An antibody Fv against bacterial ribosomal protein bS20

A lone lysine stands among the arginines of a largely helical site on bS20, a protein of the bacterial small ribosomal subunit. All structures and binding effects described here come from computer prediction, not laboratory measurement.

The target sequence: MANTRSAAKRARQTVKRSLRNRSAVTRLRTMQRQVRSAATPSGDQIRAVISAIDKAAKRGVIHLNAANRRKARLNKALATL

The starting Fv: VH: EVQLQQSGPELVKPGASVKMSCKASGYTFTNHFMHWVKQKPGQGLEWIGYIAPRKGVTKYNEKFKGKATLTSDKSSSTAYMELSSLTSEDSAVYYCARNDYFDYWGQGTLVTVSA VL: DIVMTQSPATLSVTPGDRVSLSCRASQSIDDYLHWYRQKSHESPRLLIKYADELESGIPSRFSGSGSGSDFTLSINSVEPEDVGVYYCQNSDYDPYTFGSGTKLEIK

In silico complex, binder last:
Amino acid sequence: MANTRSAAKRARQTVKRSLRNRSAVTRLRTMQRQVRSAATPSGDQIRAVISAIDKAAKRGVIHLNAANRRKARLNKALATL
Amino acid sequence: EVQLQQSGPELVKPGASVKMSCKASGYTFTNHFMHWVKQKPGQGLEWIGYIAPRKGVTKYNEKFKGKATLTSDKSSSTAYMELSSLTSEDSAVYYCARNDYFDYWGQGTLVTVSA
Amino acid sequence: DIVMTQSPATLSVTPGDRVSLSCRASQSIDDYLHWYRQKSHESPRLLIKYADELESGIPSRFSGSGSGSDFTLSINSVEPEDVGVYYCQNSDYDPYTFGSGTKLEIK
Repeated sequence: MANTRSAAKRARQTVKRSLRNRSAVTRLRTMQRQVRSAATPSGDQIRAVISAIDKAAKRGVIHLNAANRRKARLNKALATL
Repeated sequence: EVQLQQSGPELVKPGASVKMSCKASGYTFTNHFMHWVKQKPGQGLEWIGYIAPRKGVTKYNEKFKGKATLTSDKSSSTAYMELSSLTSEDSAVYYCARNDYFDYWGQGTLVTVSA
Repeated sequence: DIVMTQSPATLSVTPGDRVSLSCRASQSIDDYLHWYRQKSHESPRLLIKYADELESGIPSRFSGSGSGSDFTLSINSVEPEDVGVYYCQNSDYDPYTFGSGTKLEIK
């Protein structure tokens, strides 16, 4: 039967995981903004963001539906190159 | 200076078609999306679709598929929208707007559909 | 489709007031949210792009905040020239949509 030590450990791990997730979201936002601010982003820049989105989705940092929408926006840009 | 100059107002009958233009200047036309937006008198804004002029790639709001056709001419830096099978519901001002964040807008083309 | 809900519908203020306009998306759009002002008989004008990026040529009294689904446009000291209708717009790929607008009036 779980005790207060086990509950405390789970709480600490939840906080730590939450902090990592917020950092990953911030990094991804920064990458997306860099592509958006470029007058003519390169295909390599766009593919790097798509890869980062895929990694974030696999790690559960962002929901699959959100990842798909973000990739759809980036694939729109690739299609114009 | 970036400018989007739209064609003049249109008075048309139901069932007809109209083709309007949006001439771009002051930037490299093929580097930027061109969007189209509808505004009925005294009402809000409704997105129609976009064209990416370099390759002619288009995307439409599902509501406007079969109603609107987007084209462009790179040599004249001009985007076009054709509206077909006009009804009174199509009476509106139509804007062209640059990029996904619409940093520049045309002055609008008024379309009036009247029997 | 993503529904953009703006509030209030009408806001009557005195020059110099600080005001905040609300825009809520029916699902997360990250920071793909843009703000426009449309004065009477004019085309809309971009104020803020990507939730918090002030467009060049827009006075610094305008600012934007928020991400995900909850966004705010602030004017820290309203001027008479700010009268008009303010629209938020999502540029998410699942059709671009606009809010119904907030009309800003001077009383």

Numbering runs sequentially along each chain. Binder residues are marked VH or VL, and unmarked residues belong to the target. At the start, the lysine, K76, meets VH F33, VH Y50, VH D100 and VL Y96, while acidic VL residues face R29, R33, R36, R69, R70 and R73. Each mutant is built on the template, meaning the best design so far, and compared with it.

Imagine a mutant with VH F33L and VL S91D: how would its affinity compare? It is predicted to be higher, and this becomes the template. In CDR-L3, VL S91 has no lasting contact, whereas the aspartate forms a salt bridge and a backbone hydrogen bond with R73. In CDR-H1, the smaller leucine rests against K76 and T80 as the phenylalanine does. VL D30 loses its bridge to R73, but the new charge pair plausibly compensates, though neither edit is tested alone.

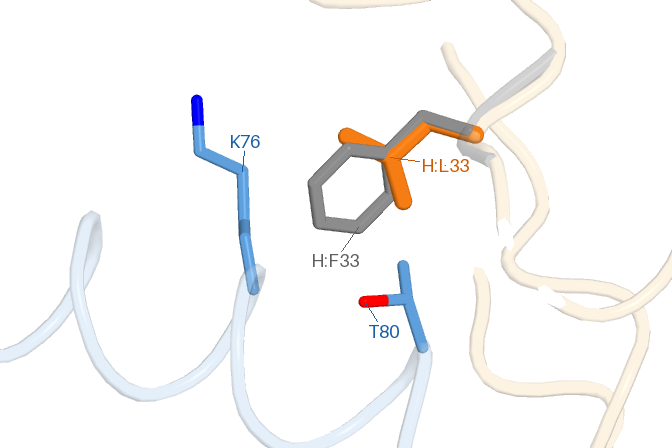
VH F33L beside K76 and T80, with the old binder laid onto the new pose, the old side chain gray, the new one orange and target residues blue. These views use one predicted model apiece and draw its polar contacts as dashes; some don't hold up in repeat predictions, and the text doesn't count them.

Are VL Y32H and VL Y93H worth making? Probably not, as binding is predicted to fall sharply. VL Y32 lies against R73, and VL Y93 both leans on R69 and hydrogen-bonds to it. Histidine offers an arginine a smaller ring, which may matter, but the mutant cannot be placed reliably, so its contacts are unknown.

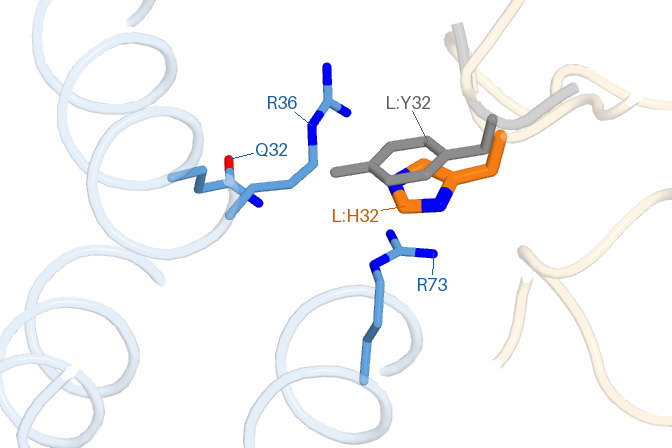
VL Y32H with Q32, R36 and R73.

Do VH N31S and VH V57I give better affinity than the template has? Yes, by prediction, and both are carried forward. VH 31 only grazes T80 with either side chain. In CDR-H2, valine hardly reaches A79, while isoleucine, one carbon larger, settles against it. That nonpolar contact is the likelier source of the gain.

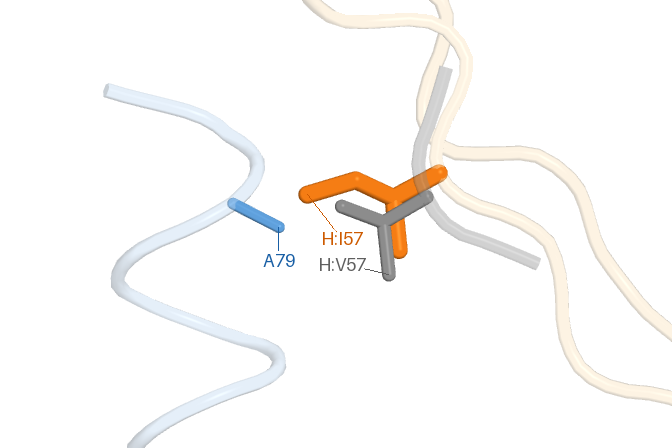
VH V57I next to A79.

How would a version differing only by VH L33Y and VL Y50W compare? Its computed affinity is much lower. VH 33 still meets K76 and T80, and VL 50, in CDR-L2, still meets R36, but the binder shifts and VL E53 loses its salt bridge to R36. Both replacements are bulkier, so crowding at either position is a reasonable guess.

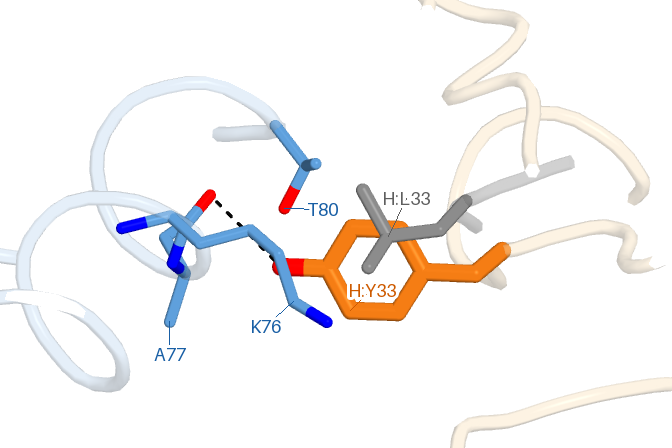
VH L33Y with K76, A77 and T80.

Is there anything to gain from VL D31W with VL Y50F? Not for binding, where little change is expected, so the template stays. The CDR-L1 aspartate bridges to R33 and R36, whereas tryptophan lies against V25 and R29. Phenylalanine keeps the tyrosine's contact with R36 and adds a backbone hydrogen bond to R29. New packing and rearranged charge pairs seem to offset the lost bridges.

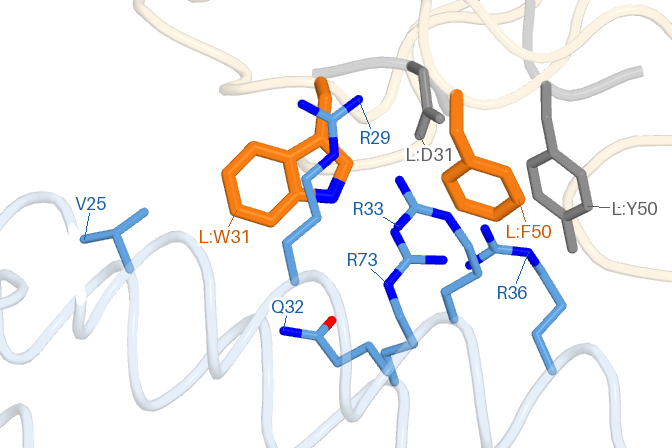
VL D31W and VL Y50F among V25, R29, R33 and R36.

Does VH K55V with VL D31W improve affinity? No, it is modelled as about equal, and neither edit is kept. VH 55 swaps a glancing contact with L81 for one with A79. The tryptophan again trades the R33 and R36 bridges for V25 and R29, suggesting that VL 31 can contribute through either charge or a broad ring.

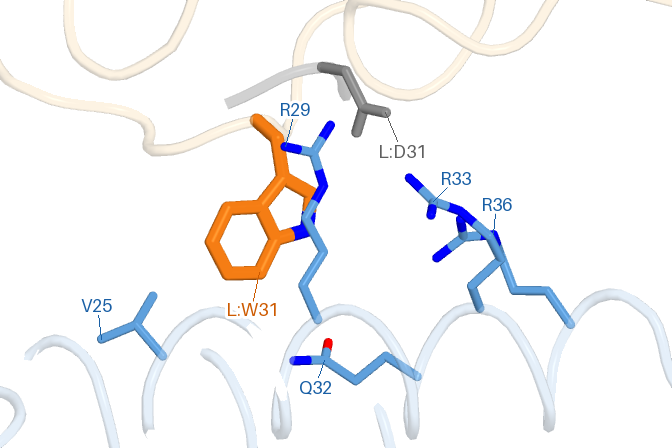
VL D31W with V25, R29, R33 and R36.

Picture the template with VL D92K and VL Y96W: where would its affinity stand? It is predicted to be far lower. VL D92 bridges to R69 and R73, but lysine merely brushes R73, and tryptophan replaces a hydrogen bond to K76 with a faint contact. The binder moves, pulling VH L33 off K76 and T80. A positive charge among arginines is an obvious suspect, though the larger ring may share the blame.

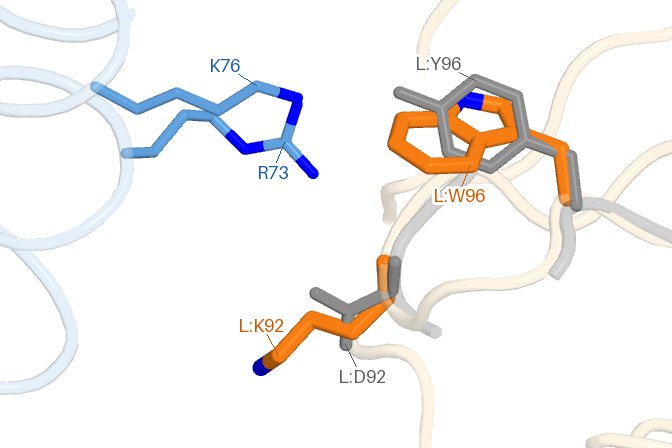
VL D92K and VL Y96W near R73 and K76, with the old binder laid onto the new pose.

Would VH S31D and VH D100S pay off? Probably not, since a large loss of binding is predicted. VH 31 remains at the fringe of T80. In CDR-H3, VH D100 both presses against K76 and forms a salt bridge with it, while serine keeps only a hydrogen bond. VL D91 picks up a bridge to K76, apparently without making up for the shorter, neutral side chain.

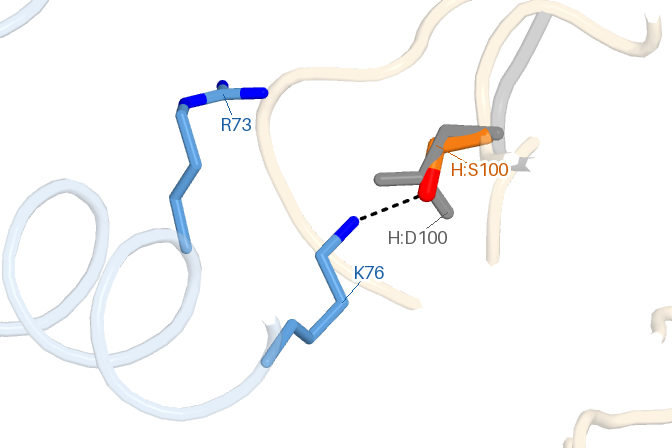
VH D100S with R73 and K76.

Do VH T30V and VH D100E strengthen binding? No, computed affinity is roughly unchanged, and the template stands. VH 30 skims T80 before and after. Glutamate stays against K76 but loses the salt bridge, so that bridge looks dispensable. Retaining negative charge or close packing may be what separates glutamate from serine here, although their partner edits differ.

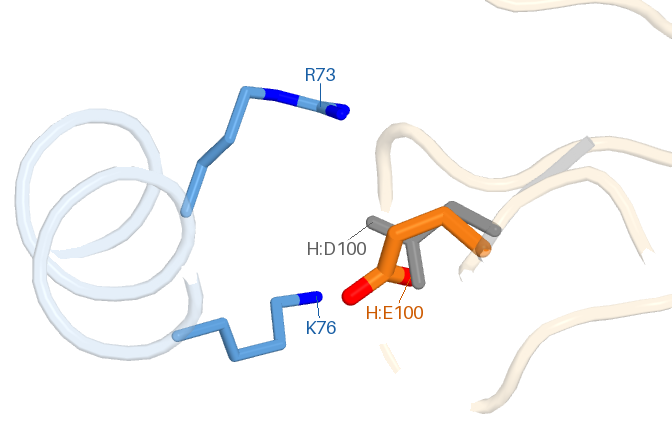
VH D100E with R73 and K76.

Suppose the only differences are VH Y50R and VL Y50S: what happens to affinity? It drops steeply in the prediction. The CDR-H2 tyrosine lies against K76, and arginine keeps that contact while bringing positive charge close to the lysine. VL S50 scarcely reaches R33 and R36, giving up the ring's packing against R36, and the VL E53 bridge to R36 disappears. Repulsion and lost packing could both contribute.

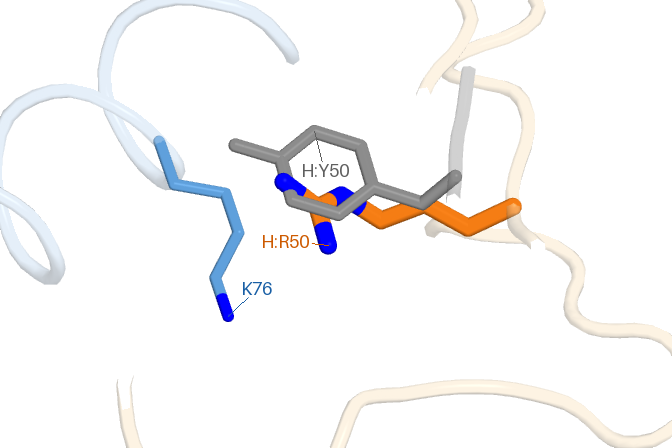
VH Y50R beside K76.

Are VH L33F and VL D91S worth trying? Probably not, as binding is expected to be much weaker. These edits restore the starting residues. Phenylalanine still meets K76 and T80, but serine gives up the salt bridge and backbone hydrogen bond to R73, and VH R54 loses its hydrogen bond to the L81 backbone. This supports the leucine and aspartate as a pair without separating their effects.

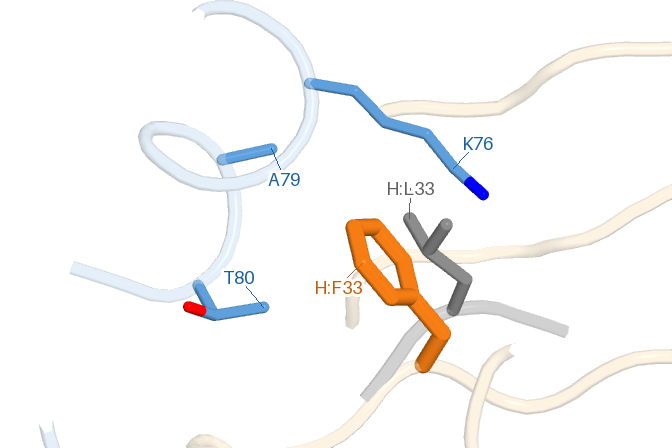
VH L33F with K76, A79 and T80.

Does VH Y50R with VL Y50F bind better than the template? No, its predicted affinity is poorer. Arginine again puts like charge beside K76, while phenylalanine preserves the contact with R36. Since VL Y50F appears in an earlier neutral mutant, the arginine is the likelier cause. The loss is milder than with VL Y50S, which suggests that the ring at VL 50 is useful.

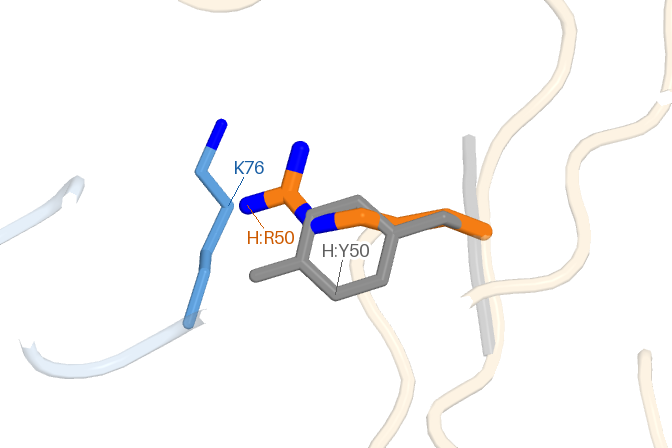
VH Y50R facing K76.

Consider a mutant with VH T30V and VH L33Y: how would it compare? Modelled affinity is far lower. VH 30 loses its marginal contact with T80, and the tyrosine leaves K76, only skirting A77 and T80. The binder shifts, and VH R54 loses its hold on T80 and L81. VH T30V is tolerated in another pairing, whereas both mutants with VH Y33 are displaced, so the larger ring probably fits poorly.

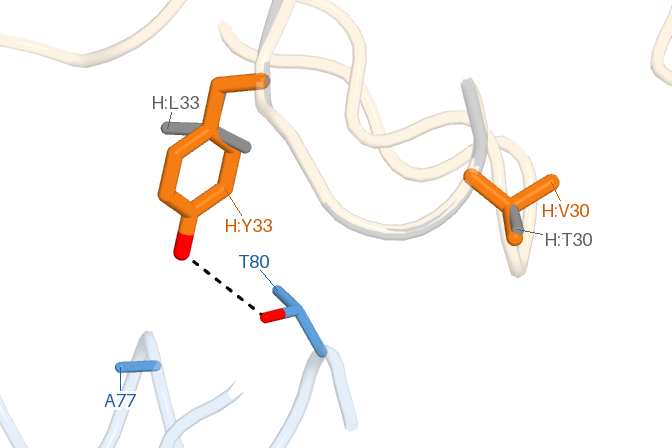
VH T30V and VH L33Y near A77 and T80, with the old binder laid onto the new pose.

Is it worth making VL I29L and VL Y96N? Probably yes, as a gain in binding is predicted, and this becomes the template. Neither new side chain holds a lasting contact with the target, and the tyrosine's hydrogen bond to K76 is gone. Elsewhere, VH D100 gains a bridge to R73, and VL D92 switches from R73 to R70. The loops may settle more favorably, but the edited residues' own contacts do not explain the gain.

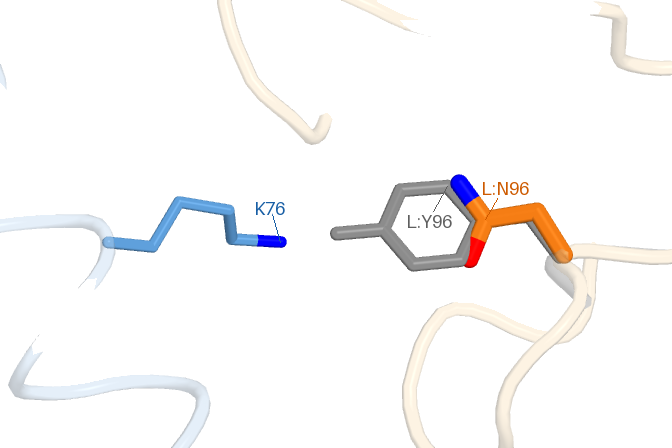
VL Y96N near K76.

Do VL Y32F and VL Y50P raise affinity? No, it is computed to be much poorer. VL 32 moves from R70 and R73 to R36 and R73, and proline still touches R36. However, VL D31 loses its bridges to R33 and R36, and VL D30 loses its bridge to R29, though it gains one to R69. Proline may distort CDR-L2, or the missing hydroxyl may let CDR-L1 slip.

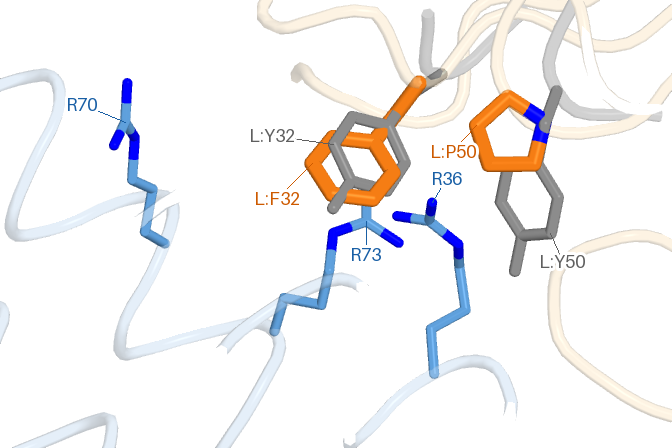
VL Y32F and VL Y50P with R36, R70 and R73.

Imagine a version with VH Y50A and VH R54K: how would its affinity compare? It is predicted to be lower. Alanine cannot reach K76 as the tyrosine does, and VH D100 also stops packing there. VH R54 hydrogen-bonds to the backbones of T80 and L81, while lysine keeps only the L81 contacts. Either loss could account for the decline.

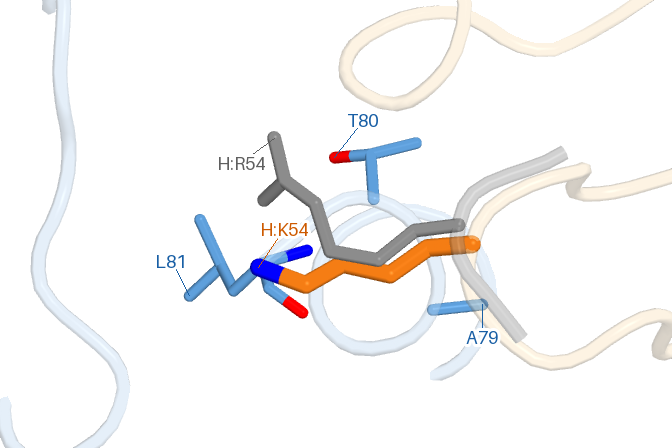
VH R54K with A79, T80 and L81.

The best design overall carries VH N31S, VH F33L, VH V57I, VL I29L, VL S91D and VL Y96N. It is predicted to bind far better than the starting Fv, with moderate confidence in the modelled interface.

Its sequence: VH: EVQLQQSGPELVKPGASVKMSCKASGYTFTSHLMHWVKQKPGQGLEWIGYIAPRKGITKYNEKFKGKATLTSDKSSSTAYMELSSLTSEDSAVYYCARNDYFDYWGQGTLVTVSA VL: DIVMTQSPATLSVTPGDRVSLSCRASQSLDDYLHWYRQKSHESPRLLIKYADELESGIPSRFSGSGSGSDFTLSINSVEPEDVGVYYCQNDDYDPNTFGSGTKLEIK

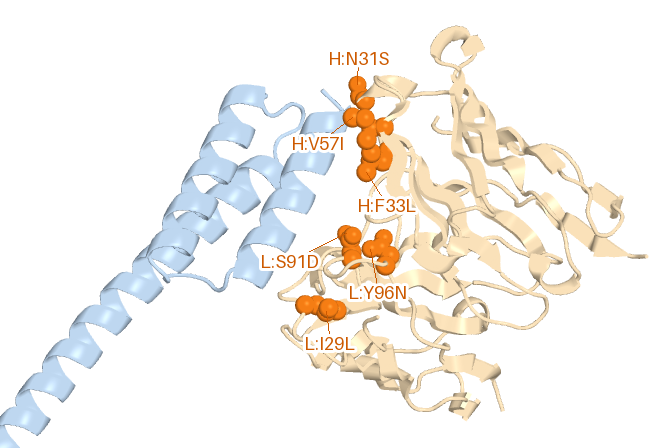
The whole final complex, with the target pale blue, the binder pale orange and side chains that differ from the start as orange spheres.

For this target, the predictions favor acids and aromatic rings against the basic side chains. VL D91 and VL D92 serve R69, R70 and R73, supported by VL Y32 and VL Y93. VL D30, VL D31 and VL E53 cover R29, R33 and R36, although tryptophan is tolerated at VL 31, and VL 50 suits tyrosine or phenylalanine. Around K76, the preferred set is VH L33, VH Y50 and an acid at VH 100, while VL 96 needs no direct contact. At the target's C-terminal end, VH I57 covers A79 and VH R54 holds the T80 and L81 backbone.

Because the edits come in pairs, individual preferences remain inferences. The predictions argue against positive charge at VH 50 or VL 92, aromatic bulk at VH 33, serine at VH 100, and replacing the tyrosines that face R36, R69, R73 and K76 from VL 50, VL 93, VL 32 and VH 50 with smaller side chains that lack a benzene ring.